# Reading a nanobody interface on a beta/gamma crystallin domain protein

The starting design is a nanobody (VHH) directed at a beta/gamma crystallin domain-containing protein from Streptomycetaceae.

Target sequence: MNQTSCTTGDLLHIWGHYTRPLISGPSGPFEFCAANAGTMGLGIGAWVDKISTGNNDIQMNDANGATVRISRWNIVTFPNQPPNIASIQIF

Starting nanobody: QVQLQESGGGLVQAGGSLRLSCAASGRTGQIVYMGWFRQAPGKEREFVTAIYFFVDLTNYADSVKGRFTISRDNAKNTAYLQMNSLKPEDTAVYYCAGEVFTYRGGPTFPDYWGQGTQVTVSS

Modelled complex:
């Protein structure tokens, strides 16, 4: 799984935010795009607000070990209860 | 295990510049973020700056905004701190710290710390 520029179309595109004590790294919104099979860790305190899967079947693994699978060509938002995600996998 | 190694510290006159490096080695896996903390004698360790390796998210302590710039080279597992317009109050030991992704989830604070590099700014 490779981070890349958010150019559009077939990329996995994630909008989220970090909530952390200052000594654990910065807090604030983040956005990234990725492609190719593999797993990317987000570290602690990452909350996913919106995800666009593009041409990727994916799994989010939350901080407690639960999983959420989302098939390609889907856009999902989490306006009320963003999940706390430890890692994201592209199949 | 991951090892963090700082370099680039030294003695510089006020108004001068230094560039610190922090290189990660060992079983680095995926680096989530790296940053710097500093500690002057008799004071508590304080946050300076940090950068995430997969997103454009940085933060700076108010005391260094506009003077310090953090950057990264993901291929080298390295973060850099450019320190410009240095002041005597910037004198401290600068510690690199960071988080590396593991399958078990990370702690609420940096996983790994460097040994520190001395920065001394004379007037």
């Amino acid at each position: 799984m490779n981070q890349t520029s958010c150019t559009t179309g077939d990329l996995l595109h994630i909008w989220g935010h970090y909530t952390r004590p200052l000594i654990s790294g910065p807090s604030g919104p983040f956005e990234f795009c990725a492609a190719n099979a593999g797993t990317m860790g987000l570290g602690i305190g990452a909350w996913v607000d919106k995800i666009s899967t593009g041409n990727n079947d994916i799994q989010m693994n939350d901080a407690n070990g639960a999983t959420v699978r989302i098939s390609r060509w889907n856009i999902v938002t989490f306006p009320n209860q963003p999940p706390n995600i430890a890692s994201i996998q592209i199949f | 295990q991951v090892q963090l190694q700082e370099s680039g510290g030294g003695l510089v006159q006020a108004g001068g510049s230094l560039r610190l490096s922090c290189a990660a080695s060992g079983r680095t896996g995926q680096i989530v973020y790296m940053g710097w903390f500093r500690q002057a004698p008799g004071k508590e360790r304080e946050f300076v700056t940090a950068i995430y390796f997969f997103v454009d998210l940085t933060n700076y302590a108010d005391s260094v905004k506009g003077r310090f710039t953090i950057s990264r080279d993901n291929a080298k597992n390295t973060a850099y701190l450019q320190m410009n317009s240095l002041k005597p109050e910037d004198t401290a030991v600068y510690y690199c710290a960071g988080e590396v992704f593991t399958y078990r989830g990370g702690p609420t604070f940096p996983d790994y710390w460097g040994q520190g590099t001395q920065v001394t700014v004379s007037s």

Every structure here is computed, and every binding verdict is drawn from those models rather than measured. Numbering runs sequentially along each chain, with no antibody numbering scheme.

The nanobody sits across two stretches of the target. Its CDR2 meets target Y18, P26, F30 and M40, while framework F37 and F47 rest against the loop carrying target L22 and I23. CDR1 and CDR3 reach both that loop and the target segment from G41 to I44, and binder E99 forms a salt bridge with target R20.

Each step is compared with the working design, the best one so far.

## Step 1: F109→Y

Binder F109, in CDR3, grazes target I23, S24 and I44. True or false: F109→Y changes predicted binding very little.

Prediction: True, and the swap is not kept. Y109 rests against target I44, and its added hydroxyl seems to bring no advantage in this setting.

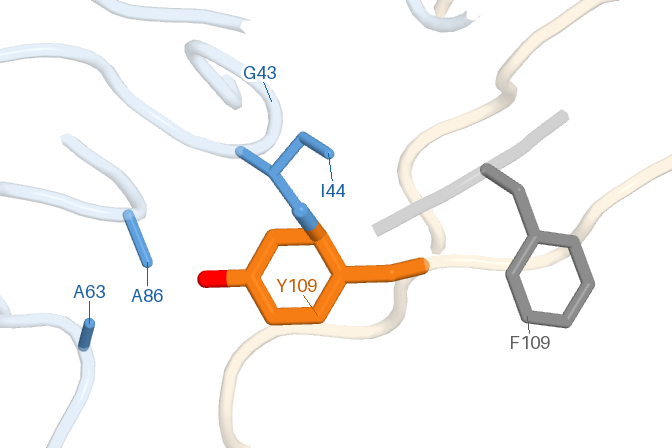
F109→Y near target G43, I44 and A86, with the old side chain gray, the new one orange and target residues blue. Only one of the repeated predictions is pictured each time, with dashes for its possible hydrogen bonds; some don't hold up in repeat predictions, and the text doesn't count them.

## Step 2: F54→Y/T108→L

In CDR2, F54 lies against target Y18, M40 and L42, and its backbone hydrogen-bonds to target Q3. The backbone of T108, in CDR3, bonds to target S24. Does F54→Y/T108→L compromise predicted recognition?

Prediction: Yes, recognition suffers, and the pair is dropped. No reliable pose emerges. A hydroxyl may suit the greasy surroundings of position 54 poorly, but either swap could be responsible.

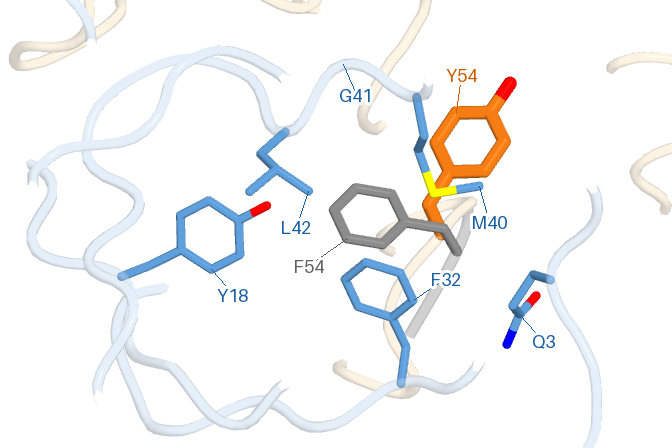
F54→Y, laid onto the earlier pose, near target Q3, Y18, M40 and L42.

## Step 3: T58→K/E99→D

T58 in CDR2 only brushes target P26. E99 in CDR3 pairs with target R20 and hydrogen-bonds to the backbone of target I44. With T58→K/E99→D, is modelled binding tightened or loosened?

Prediction: Loosened, by the look of it, so neither swap stays. The model cannot place this variant with confidence. Aspartate keeps the charge but may be too short to reach both partners, though the lysine could also matter.

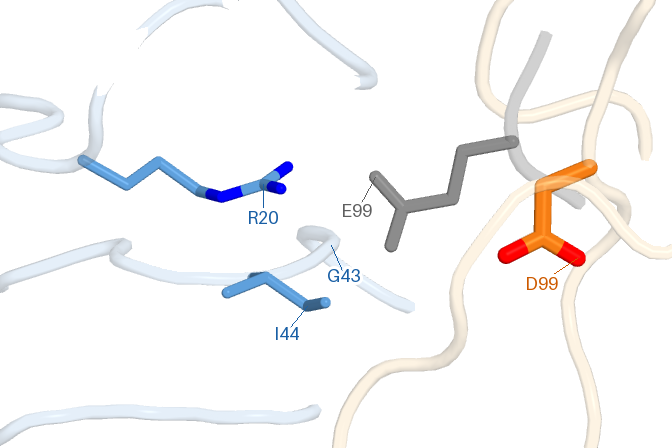
E99→D beside target R20, G43 and I44.

## Step 4: L57→A

L57 in CDR2 leans on the ring of target Y18. Could you tell me whether L57→A improves predicted affinity?

Prediction: No, affinity drops, and leucine stays. The pose becomes uncertain. Alanine probably cannot reach far enough to cover the target's ring.

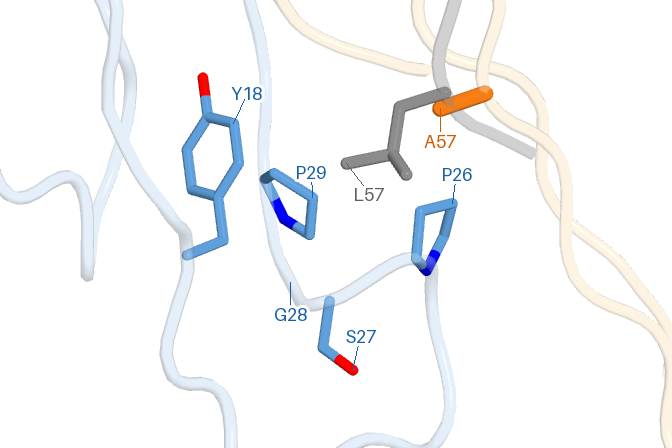
L57→A near target Y18, P26, S27 and G28.

## Step 5: L57→I

The same leucine, against target Y18, now becomes its isomer. True or false: L57→I strengthens predicted binding.

Prediction: False; binding gets weaker, and the swap is discarded. Again there is no dependable pose. Isoleucine is just as large and greasy but branches nearer the backbone, so together with the alanine result this suggests that the site needs leucine's reach and shape.

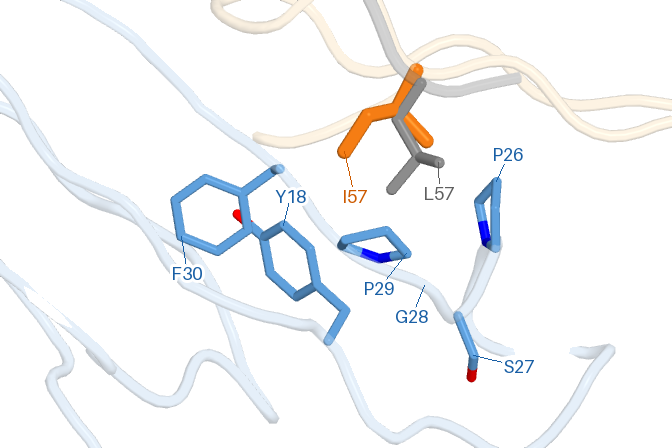
L57→I, laid onto the earlier pose, near target Y18, P26 and S27.

## Step 6: P107→D

P107 in CDR3 makes glancing contact with target I44. True or false: P107→D changes predicted binding very little.

Prediction: False; binding improves, and D107 joins the working design. The aspartate has no lasting partner on the target. Elsewhere, binder L57 gains contact with target S27, and binder Y33 loses contact with target R20. These changes do not explain the gain, although removing proline may let CDR3 relax.

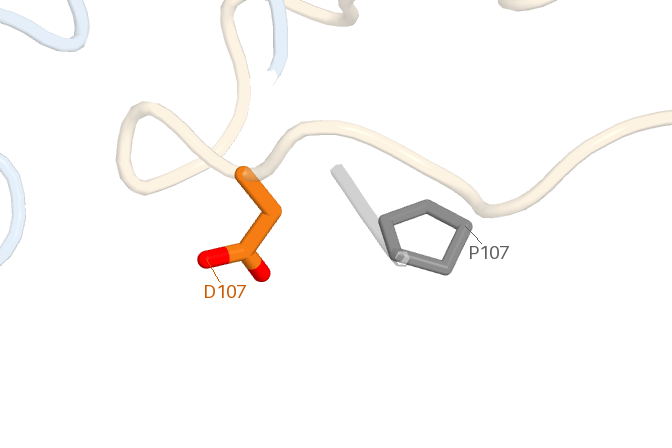
P107→D, with no target residue close enough to be drawn.

## Step 7: A50→L/F54→V

In CDR2, A50 sits against target P26, while F54 covers target M40 and L42 and bonds through its backbone to target Q3. Does A50→L/F54→V compromise predicted recognition?

Prediction: Yes, severely, and the pair is rejected. The variant finds no convincing pose. Leucine may crowd the target's proline, valine may leave a hydrophobic gap, or both.

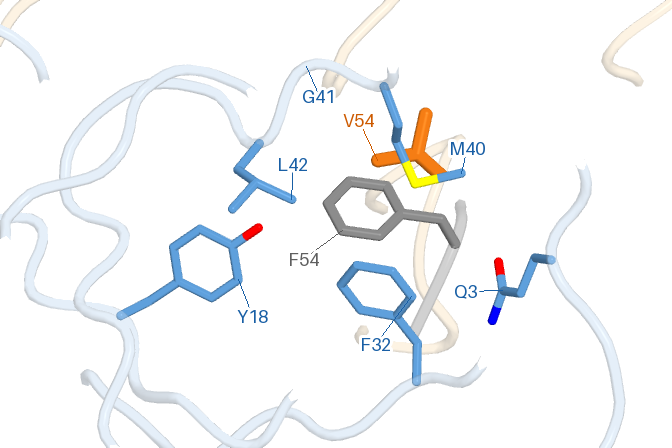
F54→V near target Q3, Y18, M40 and L42.

## Step 8: N59→S

N59 in CDR2 also rests on target P26. With N59→S, is modelled binding tightened or loosened?

Prediction: Tightened, it appears, and S59 is carried forward. Serine keeps the contact with target P26, while binder L57 loses its touch on target S27. No new contact accounts for the gain, but a smaller side chain may fit more easily beside the proline.

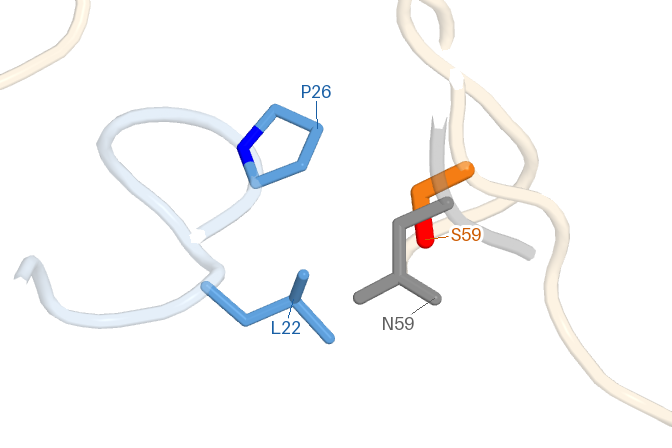
N59→S near target L22 and P26.

## Step 9: Y33→V/F109→Y

Y33 in CDR1 lies along target S24 and G25 and hydrogen-bonds to their backbone. F109 now rests against target I23. Could you tell me whether Y33→V/F109→Y improves predicted affinity?

Prediction: Yes, affinity improves, and both swaps enter the working design. The pose shifts, leaving V33 just grazing target R20. Y109 lies against target G41, G43, I44 and A86 and hydrogen-bonds to the backbone of target L42, G43 and A86. Binder D107 gains a bond to target S87, while binder V32 and F47 lose target L42 and L22, respectively.

F109→Y alone was neutral in step 1, on an earlier design. Shrinking position 33 may let the tyrosine settle differently, but the credit belongs to the pair.

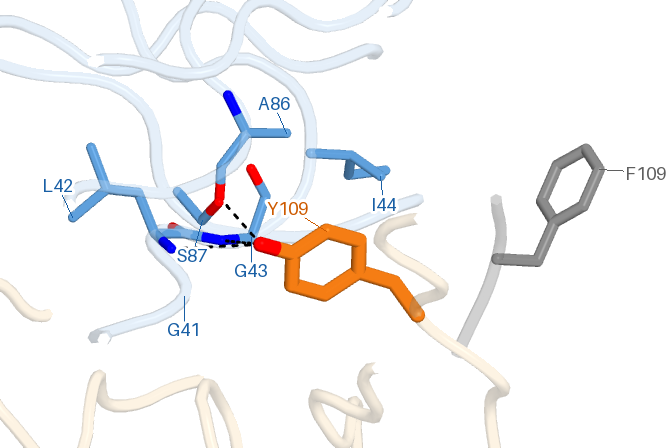
F109→Y, with the old binder laid onto the new pose, near target G41, L42, G43, I44 and A86.

## Step 10: Y52→N/P110→W

Y52 in CDR2 touches target Y18, R20 and P26, with hydrogen bonds to the arginine and to the proline's backbone. P110 in CDR3 has no regular target contact. True or false: Y52→N/P110→W strengthens predicted binding.

Prediction: True, binding improves greatly, and both swaps are kept. N52 only skims target Y18 and P26, but W110 lies against target S24 and hydrogen-bonds to the backbone of target I23. Binder V32 and F47 regain target L42 and L22, and binder F101 reaches target A86. Binder D107 loses its bond to target S87, and binder Y109 loses its contact with target G41 and its bond to target L42.

Tryptophan offers both a broad surface and a hydrogen-bond donor, which plausibly suits this target loop, though N52 may contribute too.

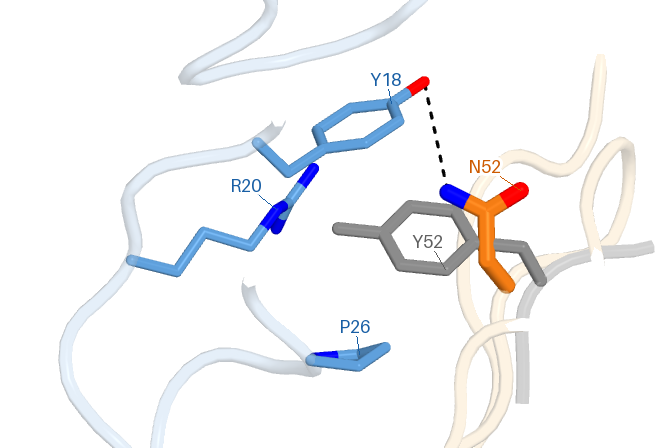
Y52→N near target Y18, R20 and P26.

## Step 11: W110→R

W110 holds the target loop at I23 and S24. True or false: W110→R changes predicted binding very little.

Prediction: False; binding deteriorates, so tryptophan stays. R110 makes no sustained target contact. Nearby contacts reshuffle: binder F37 gains target I23, for example, while binder V32 loses target L42 and binder L57 loses target S27. A flexible, charged chain seems a poor substitute for the rigid ring.

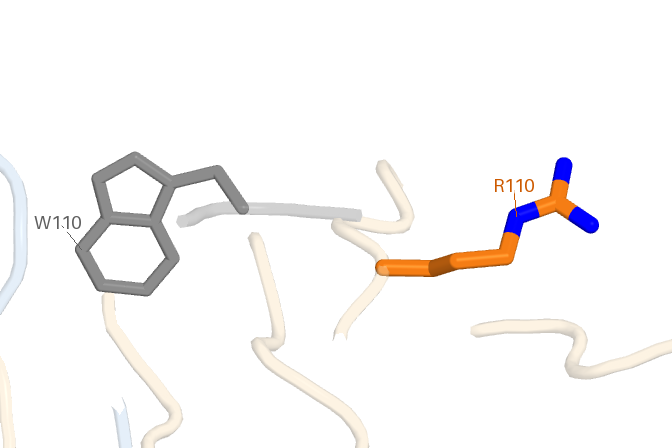
W110→R, with no target residue close enough to be drawn.

## Step 12: F54→D/E99→R

F54 touches target M40 and bonds through its backbone to target Q3. E99 engages target R20 and I44. Does F54→D/E99→R compromise predicted recognition?

Prediction: Yes, badly, and neither swap is kept. No trustworthy pose is found. One swap would put a charge against methionine and the other would face target R20 with a like charge, so either could do the damage.

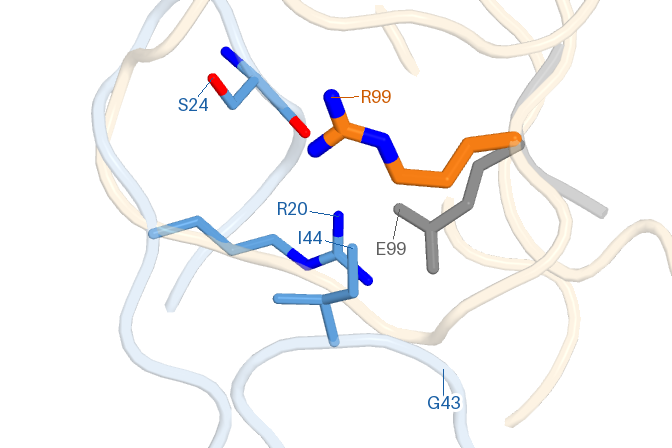
E99→R, laid onto the earlier pose, near target R20, S24, G43 and I44.

## Step 13: W110→S

W110, against target I23 and S24, now gives way to a small polar residue. With W110→S, is modelled binding tightened or loosened?

Prediction: Loosened, and the swap is set aside. S110 has no stable hold on the target. Despite some new contacts elsewhere, binder E99 loses its bond to target I44, and binder V32 and L57 suffer the same losses as in step 11. Since both a long and a short replacement fall behind, the tryptophan ring itself probably matters.

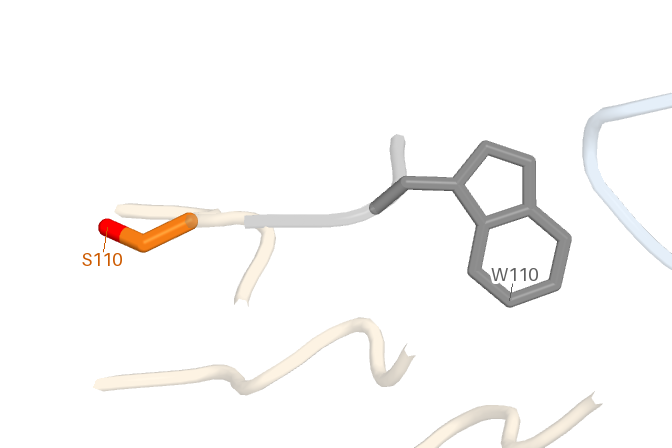
W110→S, with no target residue close enough to be drawn.

## Step 14: F101→Y

F101 in CDR3 lies over target G41, A86 and S87. Could you tell me whether F101→Y improves predicted affinity?

Prediction: No, affinity is steady, and F101 remains. Tyrosine covers the same residues, and binder Y109 picks up target P21. The ring appears to do the work, with the hydroxyl merely tolerated.

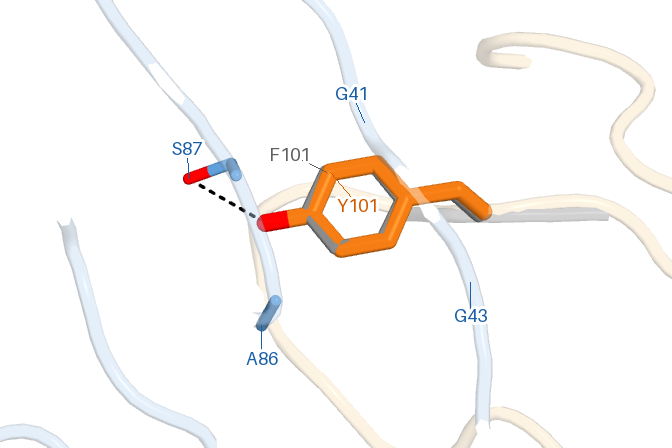
F101→Y near target G41, A86 and S87.

## Step 15: L57→F/E99→T

L57 now nestles among target Y18, P26, S27 and G28, while E99 spans target R20 and I44. True or false: L57→F/E99→T strengthens predicted binding.

Prediction: False; binding gets much weaker, and the pair is dropped. The pose is unresolved. Threonine cannot form the salt bridge and phenylalanine may not fit leucine's niche, but their effects cannot be separated.

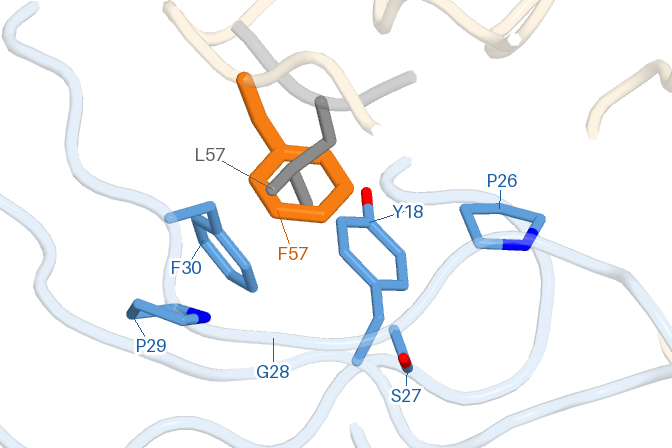
L57→F near target Y18, P26, S27 and G28.

## Step 16: S59→W

S59 sits against target P26. True or false: S59→W changes predicted binding very little.

Prediction: False; binding deteriorates sharply, and serine stays. W59 touches target Y18, P26 and S27 and bonds to the backbone of S27, but the pose shifts. Despite other new contacts, binder Q30 loses its hold on target M40 and G41, and binder F54 loses its bond to target Q3. The bulky ring probably pushes the nanobody out of place, consistent with the preference for a small residue in step 8.

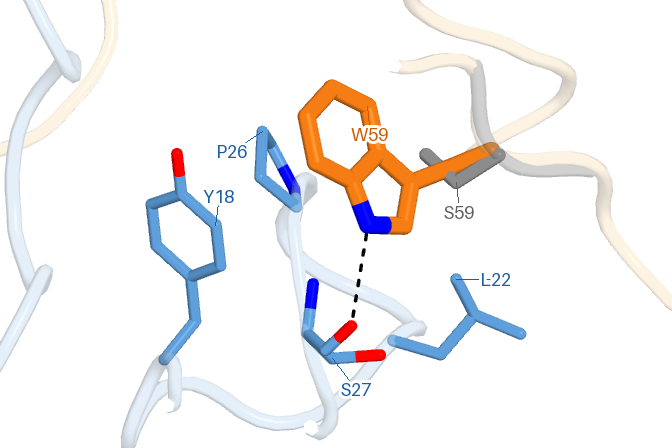
S59→W, with the old binder laid onto the new pose, near target Y18, P26 and S27.

## Step 17: F54→Y/L57→F

F54 meets target Q3 and M40, and L57 fills the space beside target Y18 and P26 to G28. Does F54→Y/L57→F compromise predicted recognition?

Prediction: Yes, heavily, and the working design stands. The model settles on no clear placement. Both swaps add bulk to CDR2, so crowding is plausible, though neither is tested alone.

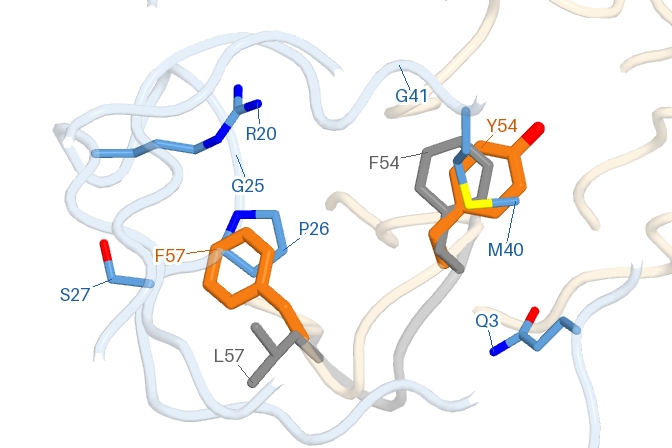
F54→Y/L57→F, laid onto the earlier pose, near target Q3, P26, S27 and M40.

## Step 18: V55→G/T108→S

V55 in CDR2 touches target F30, and T108 lightly brushes target I44. With V55→G/T108→S, is modelled binding tightened or loosened?

Prediction: Greatly loosened, and both swaps are discarded. The pose cannot be trusted. Glycine removes a hydrophobic side chain and may make CDR2 floppier, though the serine could share the blame.

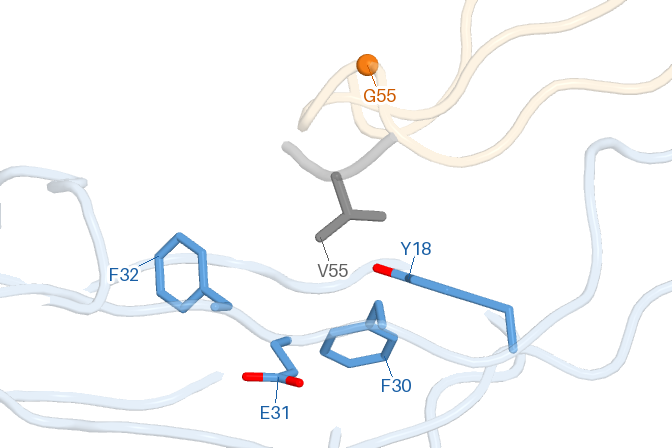
V55→G, laid onto the earlier pose, near target Y18, F30 and F32.

## The final design and what the target wants

The best design is the one from step 10, carrying Y33→V/Y52→N/N59→S/P107→D/F109→Y/P110→W. It is predicted to bind far better than the start, with a confidently modelled interface.

Final nanobody: QVQLQESGGGLVQAGGSLRLSCAASGRTGQIVVMGWFRQAPGKEREFVTAINFFVDLTSYADSVKGRFTISRDNAKNTAYLQMNSLKPEDTAVYYCAGEVFTYRGGDTYWDYWGQGTQVTVSS

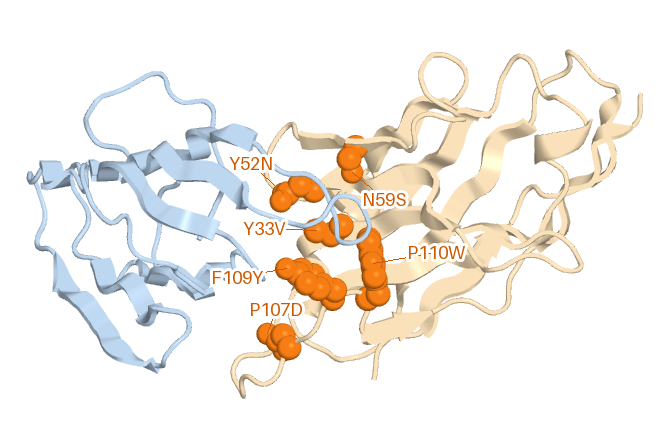
The final complex, with the target pale blue, the binder pale orange and side chains that differ from the start as orange spheres.

In CDR3, the predictions favor tryptophan at 110 against target I23 and S24, and either phenylalanine or tyrosine at 101 over target G41, A86 and S87. Binder Y109 ends up against target R20, S24 and I44, with binder Y103 on target T39. Glutamate at 99 appears to have the charge and reach to link target R20 and I44, although it is only ever changed alongside another residue.

In CDR2, they favor leucine at 57 beside target Y18 and a small residue at 59 against target P26. Binder F54 on target M40 and binder V55 on target F30 also look worth keeping, again on evidence from paired swaps. Binder Q30, V32 and F47, never varied, complete the interface at target M40 to G43, L22 and I23. The smaller residues at 33 and 52 are favored as parts of their pairs, and aspartate at 107 is favored without a clear contact to explain it.

The predictions argue against bulk at 59, shortening or reshaping L57, giving up the ring at 110, and combinations that disturb F54 or E99.